Biochemist: The target is BetI, an HTH-type transcriptional regulator from Gammaproteobacteria.

Target sequence: MIIEGNFDASQVNGPAMKTWLAFWATSMHHPSLHRLQRINDHRLYSNLCCQFRRVLPLDQARSAARGLAALIDGLWLRGALSGDAFDTEQAHQIAYEYMDFQLAKQVS

Starting binder sequence: QFFQSPPERMLEAYQDYKDNEGSDDAIDELLDQLAEVFKNMPDDALAYFRGLVEEFGEDELLELMD

Structural biologist: Every structure and binding effect here is computed, not measured.

Biochemist: Does F2M with A13N in the binder favour binding or disfavour it?

Structural biologist: Disfavours it, by prediction. In the parent, F2 rests against the target's I3, N47, L48 and Q51, and A13 against its I39 and N40. The mutant has no reliable placement, so its contacts can't tell us which edit hurts.

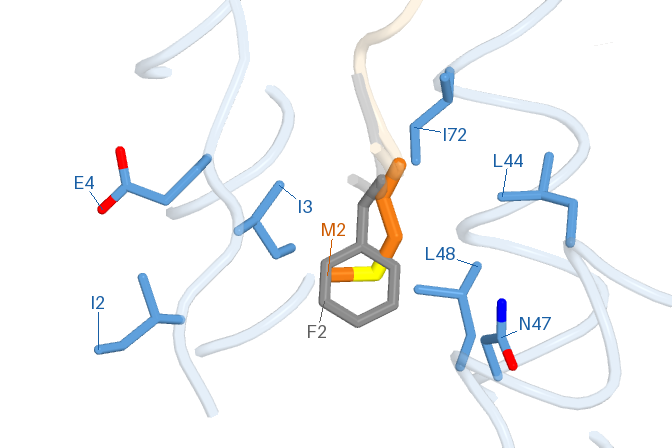
F2M near target I3, N47 and L48, with the old side chain gray, the new one orange and target residues blue. Only one of the repeated predictions is pictured each time, with dashes for its possible hydrogen bonds; the description keeps to bonds found in a majority of the models.

Biochemist: Say we engineered in F2P and D59E. Gain, loss, or no real change?

Structural biologist: A predicted gain, and this becomes the parent. P2 keeps only the contact with target L48, while binder D16 now packs against target R43. Position 59 has no consistent contact either way. Proline may stiffen the binder's opening loop, but the edits' contributions can't be separated.

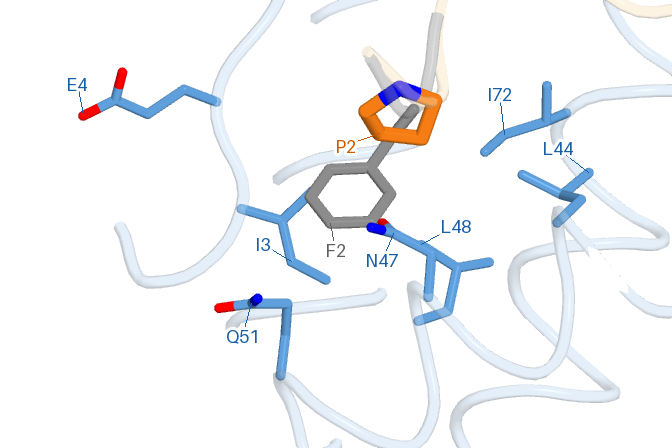
F2P beside target I3, N47, L48 and Q51.

Biochemist: What's the likely effect of L30F with L34N?

Structural biologist: Likely a large loss in binding, as modelled. Both leucines sit on the binder's second helix, L30 against target S32, L33 and L36, and L34 against target F23 and L33. The mutant's pose is uncertain, but added bulk and a polar amide may both suit this greasy patch poorly.

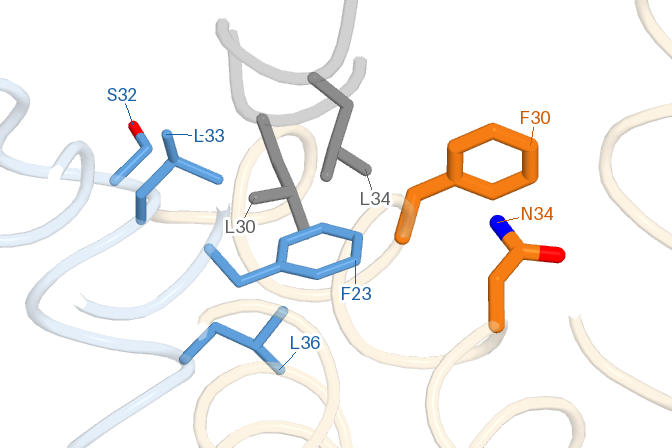
L30F and L34N laid onto the parent's pose, near target F23, S32, L33 and L36.

Biochemist: Can the A13V, D44E mutant out-bind the parent?

Structural biologist: No, it is predicted to fall short. On the first helix, V13 adds target L36 and R43 to alanine's partners. E44 keeps aspartate's contact with target P15 and salt bridge to K18. However, binder P2 loses target L48 and binder F3 shifts, so the branched valine may be nudging the binder out of place.

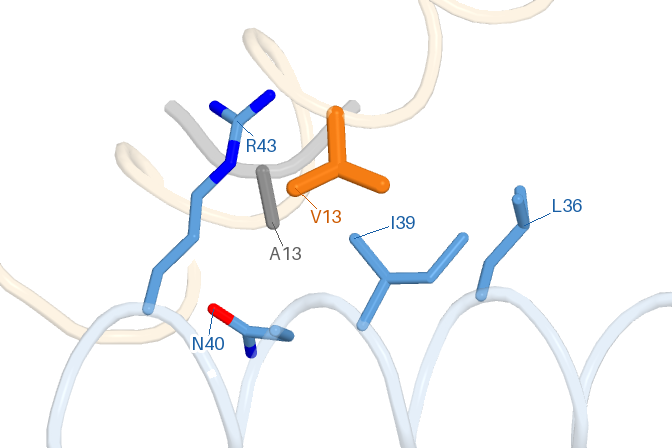
A13V among target L36, I39, N40 and R43.

Biochemist: Does A13I with V37E favour binding or disfavour it?

Structural biologist: Strongly disfavours it in the prediction, with no dependable pose. Isoleucine may crowd alanine's spot by target I39 and N40, while glutamate puts a charge where V37 lay against target A22, F23 and T26. Either could be responsible.

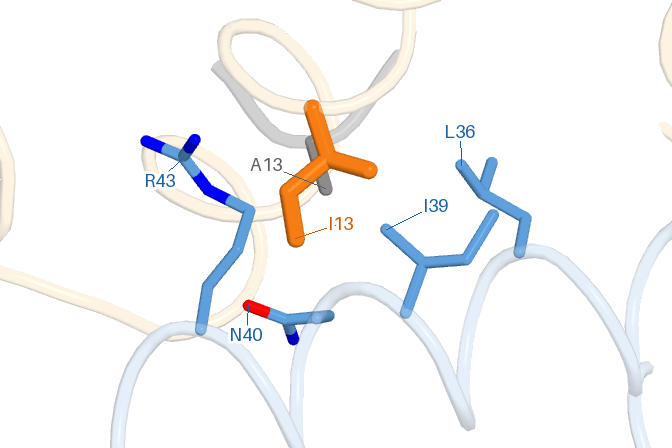
A13I laid onto the parent's pose, near target L36, I39, N40 and R43.

Biochemist: Say we made E29D and M41V. Gain, loss, or no real change?

Structural biologist: A large predicted loss. Position 29 only grazes target S32 with either acid. M41, in the loop after the second helix, spans target T19, A22 and F23, whereas valine reaches only T19. That shorter reach is the likelier cause.

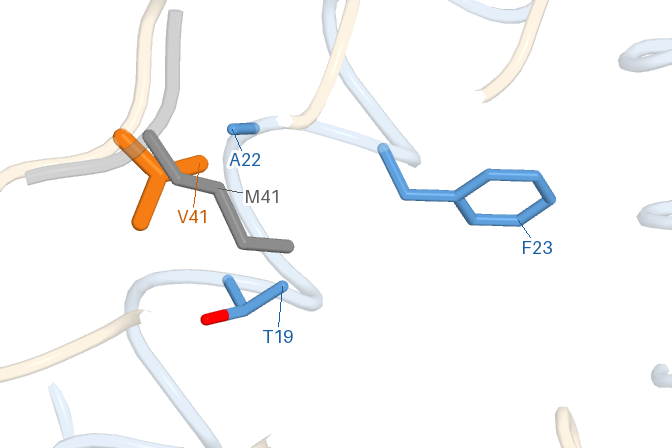
M41V beside target T19, A22 and F23.

Biochemist: What's the likely effect of E12Q with A45Y?

Structural biologist: A steep drop in binding is expected. Q12 still touches target R43 but lacks the charge for glutamate's salt bridge. On the third helix, Y45 keeps alanine's contact with target K18 and backbone hydrogen bond to T19, so its ring gains no new partner. Lost charge, added bulk or both could matter.

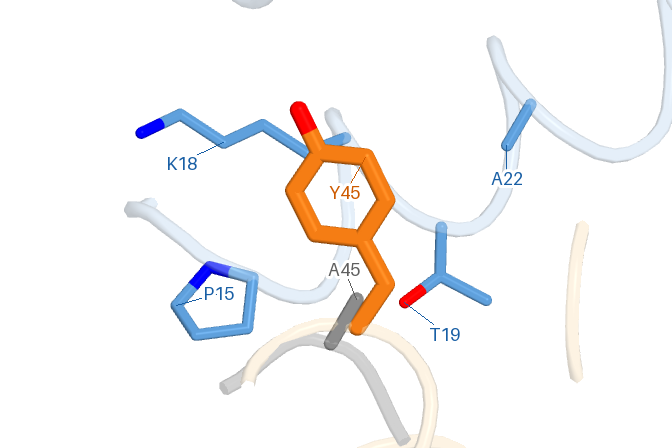
A45Y near target P15, K18, T19 and A22.

Biochemist: Can L34F alone out-bind the parent?

Structural biologist: No, it is predicted to fall far short. The ring keeps target F23 and L33 and adds L36, but binder P2 loses target L48, and binder F3 loses target F7 and A95. I infer that a larger side chain here unsettles the fit elsewhere, even though it stays hydrophobic.

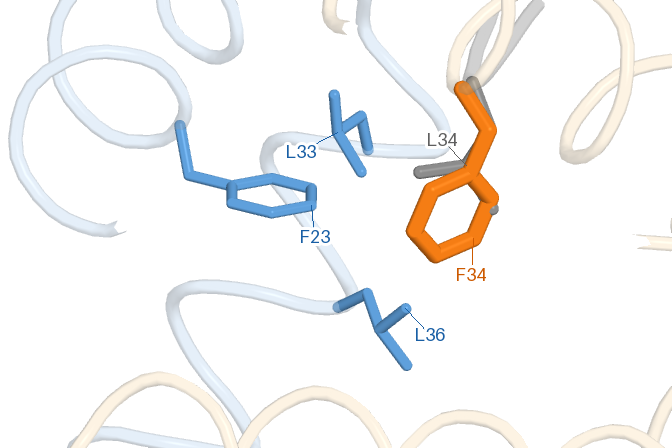
L34F against target F23, L33 and L36.

Biochemist: Does E12D with D44M favour binding or disfavour it?

Structural biologist: Heavily disfavours it, as modelled. The parent's E12 and D44 form salt bridges with target R43 and K18. Aspartate shortens the first side chain, and methionine removes the second's charge. Both bridges may suffer, though the mutant's placement is too uncertain to tell.

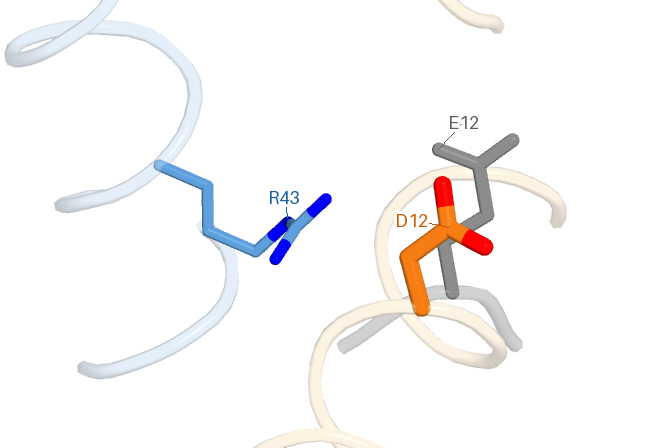
E12D beside target R43.

Biochemist: Say we introduced E21R and L34P. Gain, loss, or no real change?

Structural biologist: A large computed loss, without a trustworthy pose. E21 only brushes target I39. Proline removes the leucine that meets target F23 and L33 and probably distorts the second helix, although the charge reversal may contribute too.

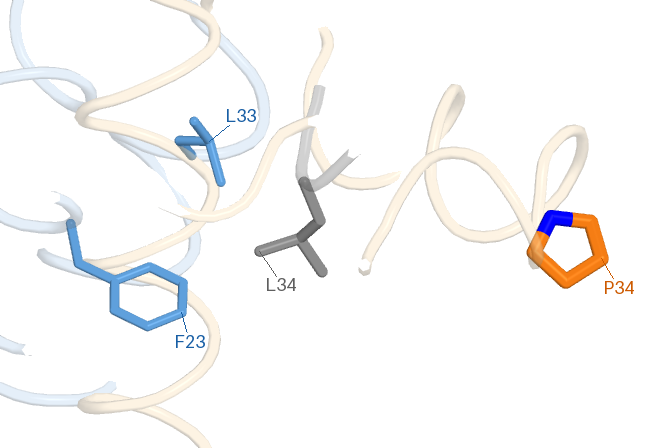
L34P laid onto the parent's pose, near target F23 and L33.

Biochemist: What's the likely effect of A13K with L34Q?

Structural biologist: Likely a large loss in predicted binding, and no pose is convincing. Lysine brings length and positive charge near target I39, N40 and R43, while glutamine offers a polar group to target F23 and L33. Every mutant so far that replaces A13 or L34 has fared worse, though only L34F came alone.

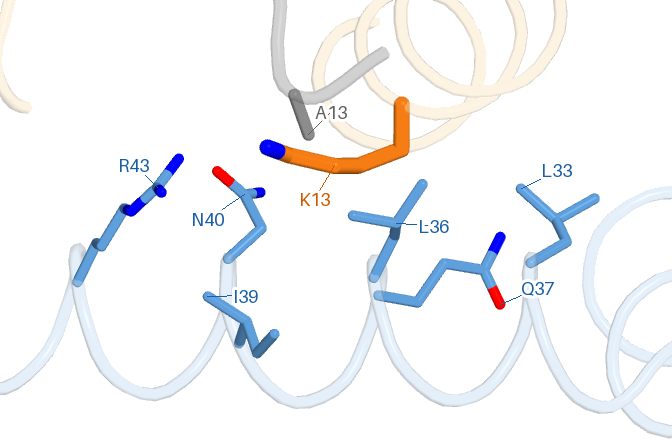
A13K near target L36, I39, N40 and R43.

Biochemist: Can the F3L, E36F mutant out-bind the parent?

Structural biologist: No, the prediction puts it far behind. Binder F3 nestles among target G5, N6, F7, I72, A95 and Y96. Leucine keeps only N6, moving toward target I2, I3, L44 and L48. F36 packs against target T26 and H30, where glutamate merely grazed H30. That apparently fails to offset the vacated aromatic site.

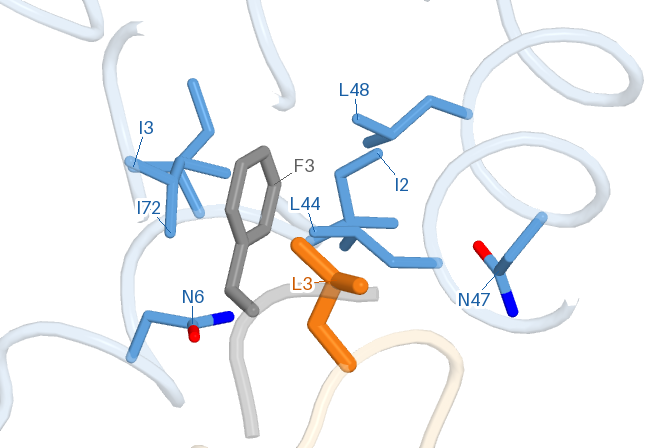
F3L, with the parent laid onto the new pose, near target I3, N6, L44, L48 and I72.

Biochemist: Does E29R with A45Q favour binding or disfavour it?

Structural biologist: Markedly disfavours it, by prediction. R29, like glutamate, hardly meets target S32. Q45 touches target T19 but loses the backbone hydrogen bond to it and the contact with K18. Together with A45Y, this suggests little room at 45, though neither edit came alone.

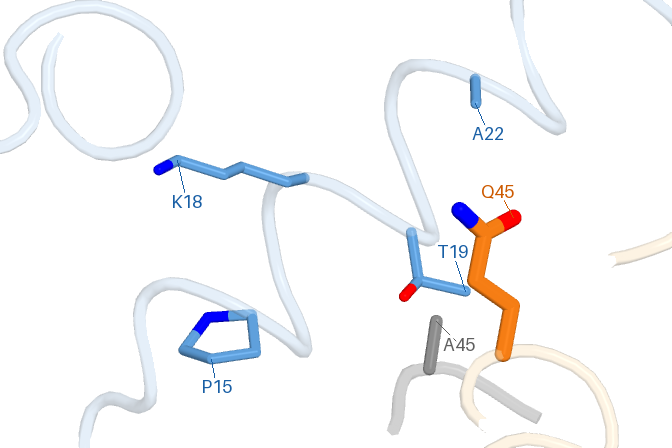
A45Q near target P15, K18, T19 and A22.

Biochemist: Say we made just Q33A. Gain, loss, or no real change?

Structural biologist: A large predicted loss. Q33, on the second helix, packs against target H30, S32 and L33 and hydrogen-bonds to the backbone of the last two. Alanine still touches H30 and L33 but cannot make those bonds, which probably hold this helix in register.

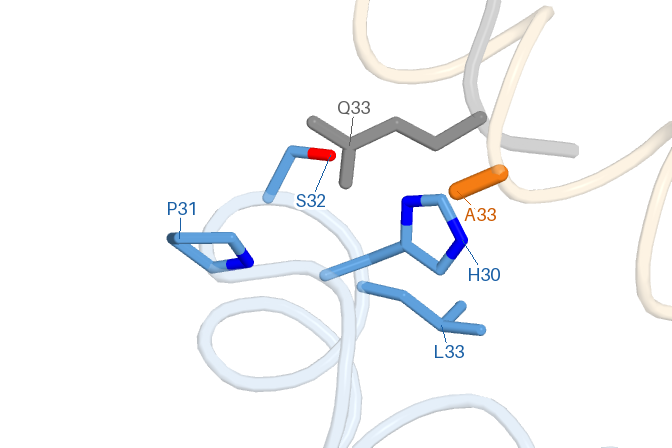
Q33A beside target H30, S32 and L33.

Biochemist: What's the likely effect of M10L with G22A?

Structural biologist: Likely a gain in binding, by prediction, and both edits carry forward. In the parent, M10 on the first helix touches only target L36. Leucine adds target F23 and N40, plausibly filling that hydrophobic site better. Position 22 stays without a lasting contact, but alanine might steady its loop, so the credit is uncertain.

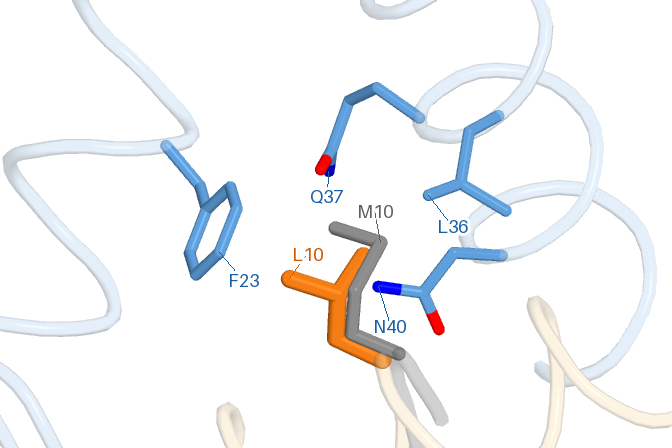
M10L among target F23, L36 and N40.

Biochemist: Can Y48A out-bind the parent?

Structural biologist: Yes, it is predicted to, and we keep it. On the third helix, alanine retains tyrosine's contacts with target P15 and A16 but gives up its hydrogen bond to Q11. Binder S5 and E8 also leave Q11, while binder S5 and P7 gain target V12, and binder P6 gains M17. Removing the ring may let that target loop settle differently.

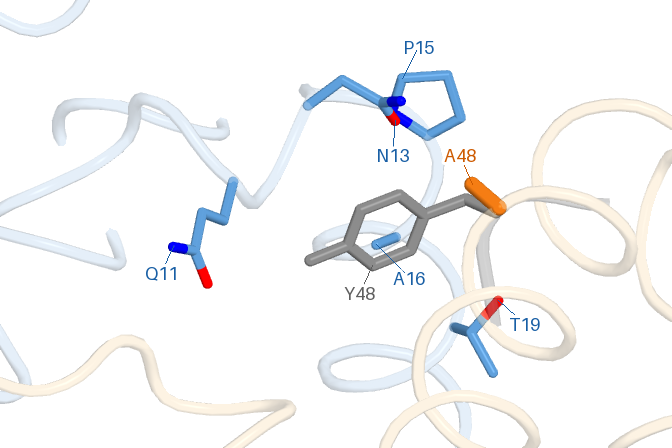
Y48A near target Q11, P15 and A16.

Biochemist: Which design comes out best overall?

Structural biologist: That one, carrying F2P, M10L, G22A, Y48A and D59E. Its modelled interface is confident, and its predicted binding is far better than the starting design's.

Final sequence: QPFQSPPERLLEAYQDYKDNEASDDAIDELLDQLAEVFKNMPDDALAAFRGLVEEFGEEELLELMD

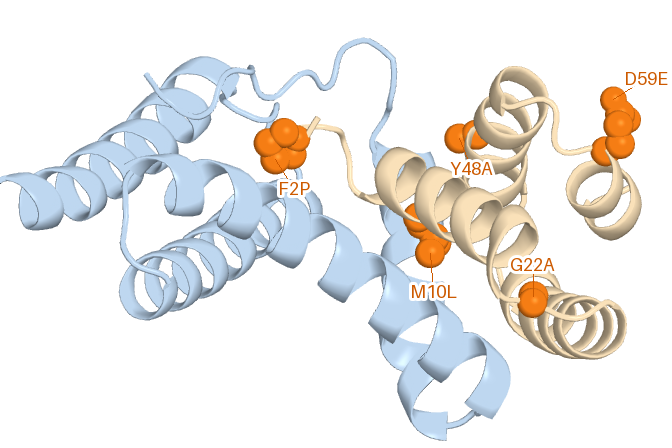
The whole final complex, with the target pale blue, the binder pale orange and side chains that differ from the start as orange spheres.

Biochemist: So what does this target want from a binder?

Structural biologist: The predictions favour closely fitted hydrophobic side chains. Binder L10, L30, L34 and V37 cover the patch around target F23, L33 and L36. Binder F3 supplies an aromatic ring near target F7, I72 and Y96, and a long M41 reaches target T19 and A22.

They also favour polar anchors: binder Q33 on the backbone of target S32 and L33, acidic E12 and D16 at target R43, and R9 at target D73.

Keep binder positions 13, 45 and 48 small. Avoid extra bulk or proline at 34, polar groups in the hydrophobic patch, and shorter side chains at 3, 12, 33 or 41. The evidence is firmest for Q33, L34 and A48, where single edits isolate the effect; the rest is inferred from paired edits and modelled contacts.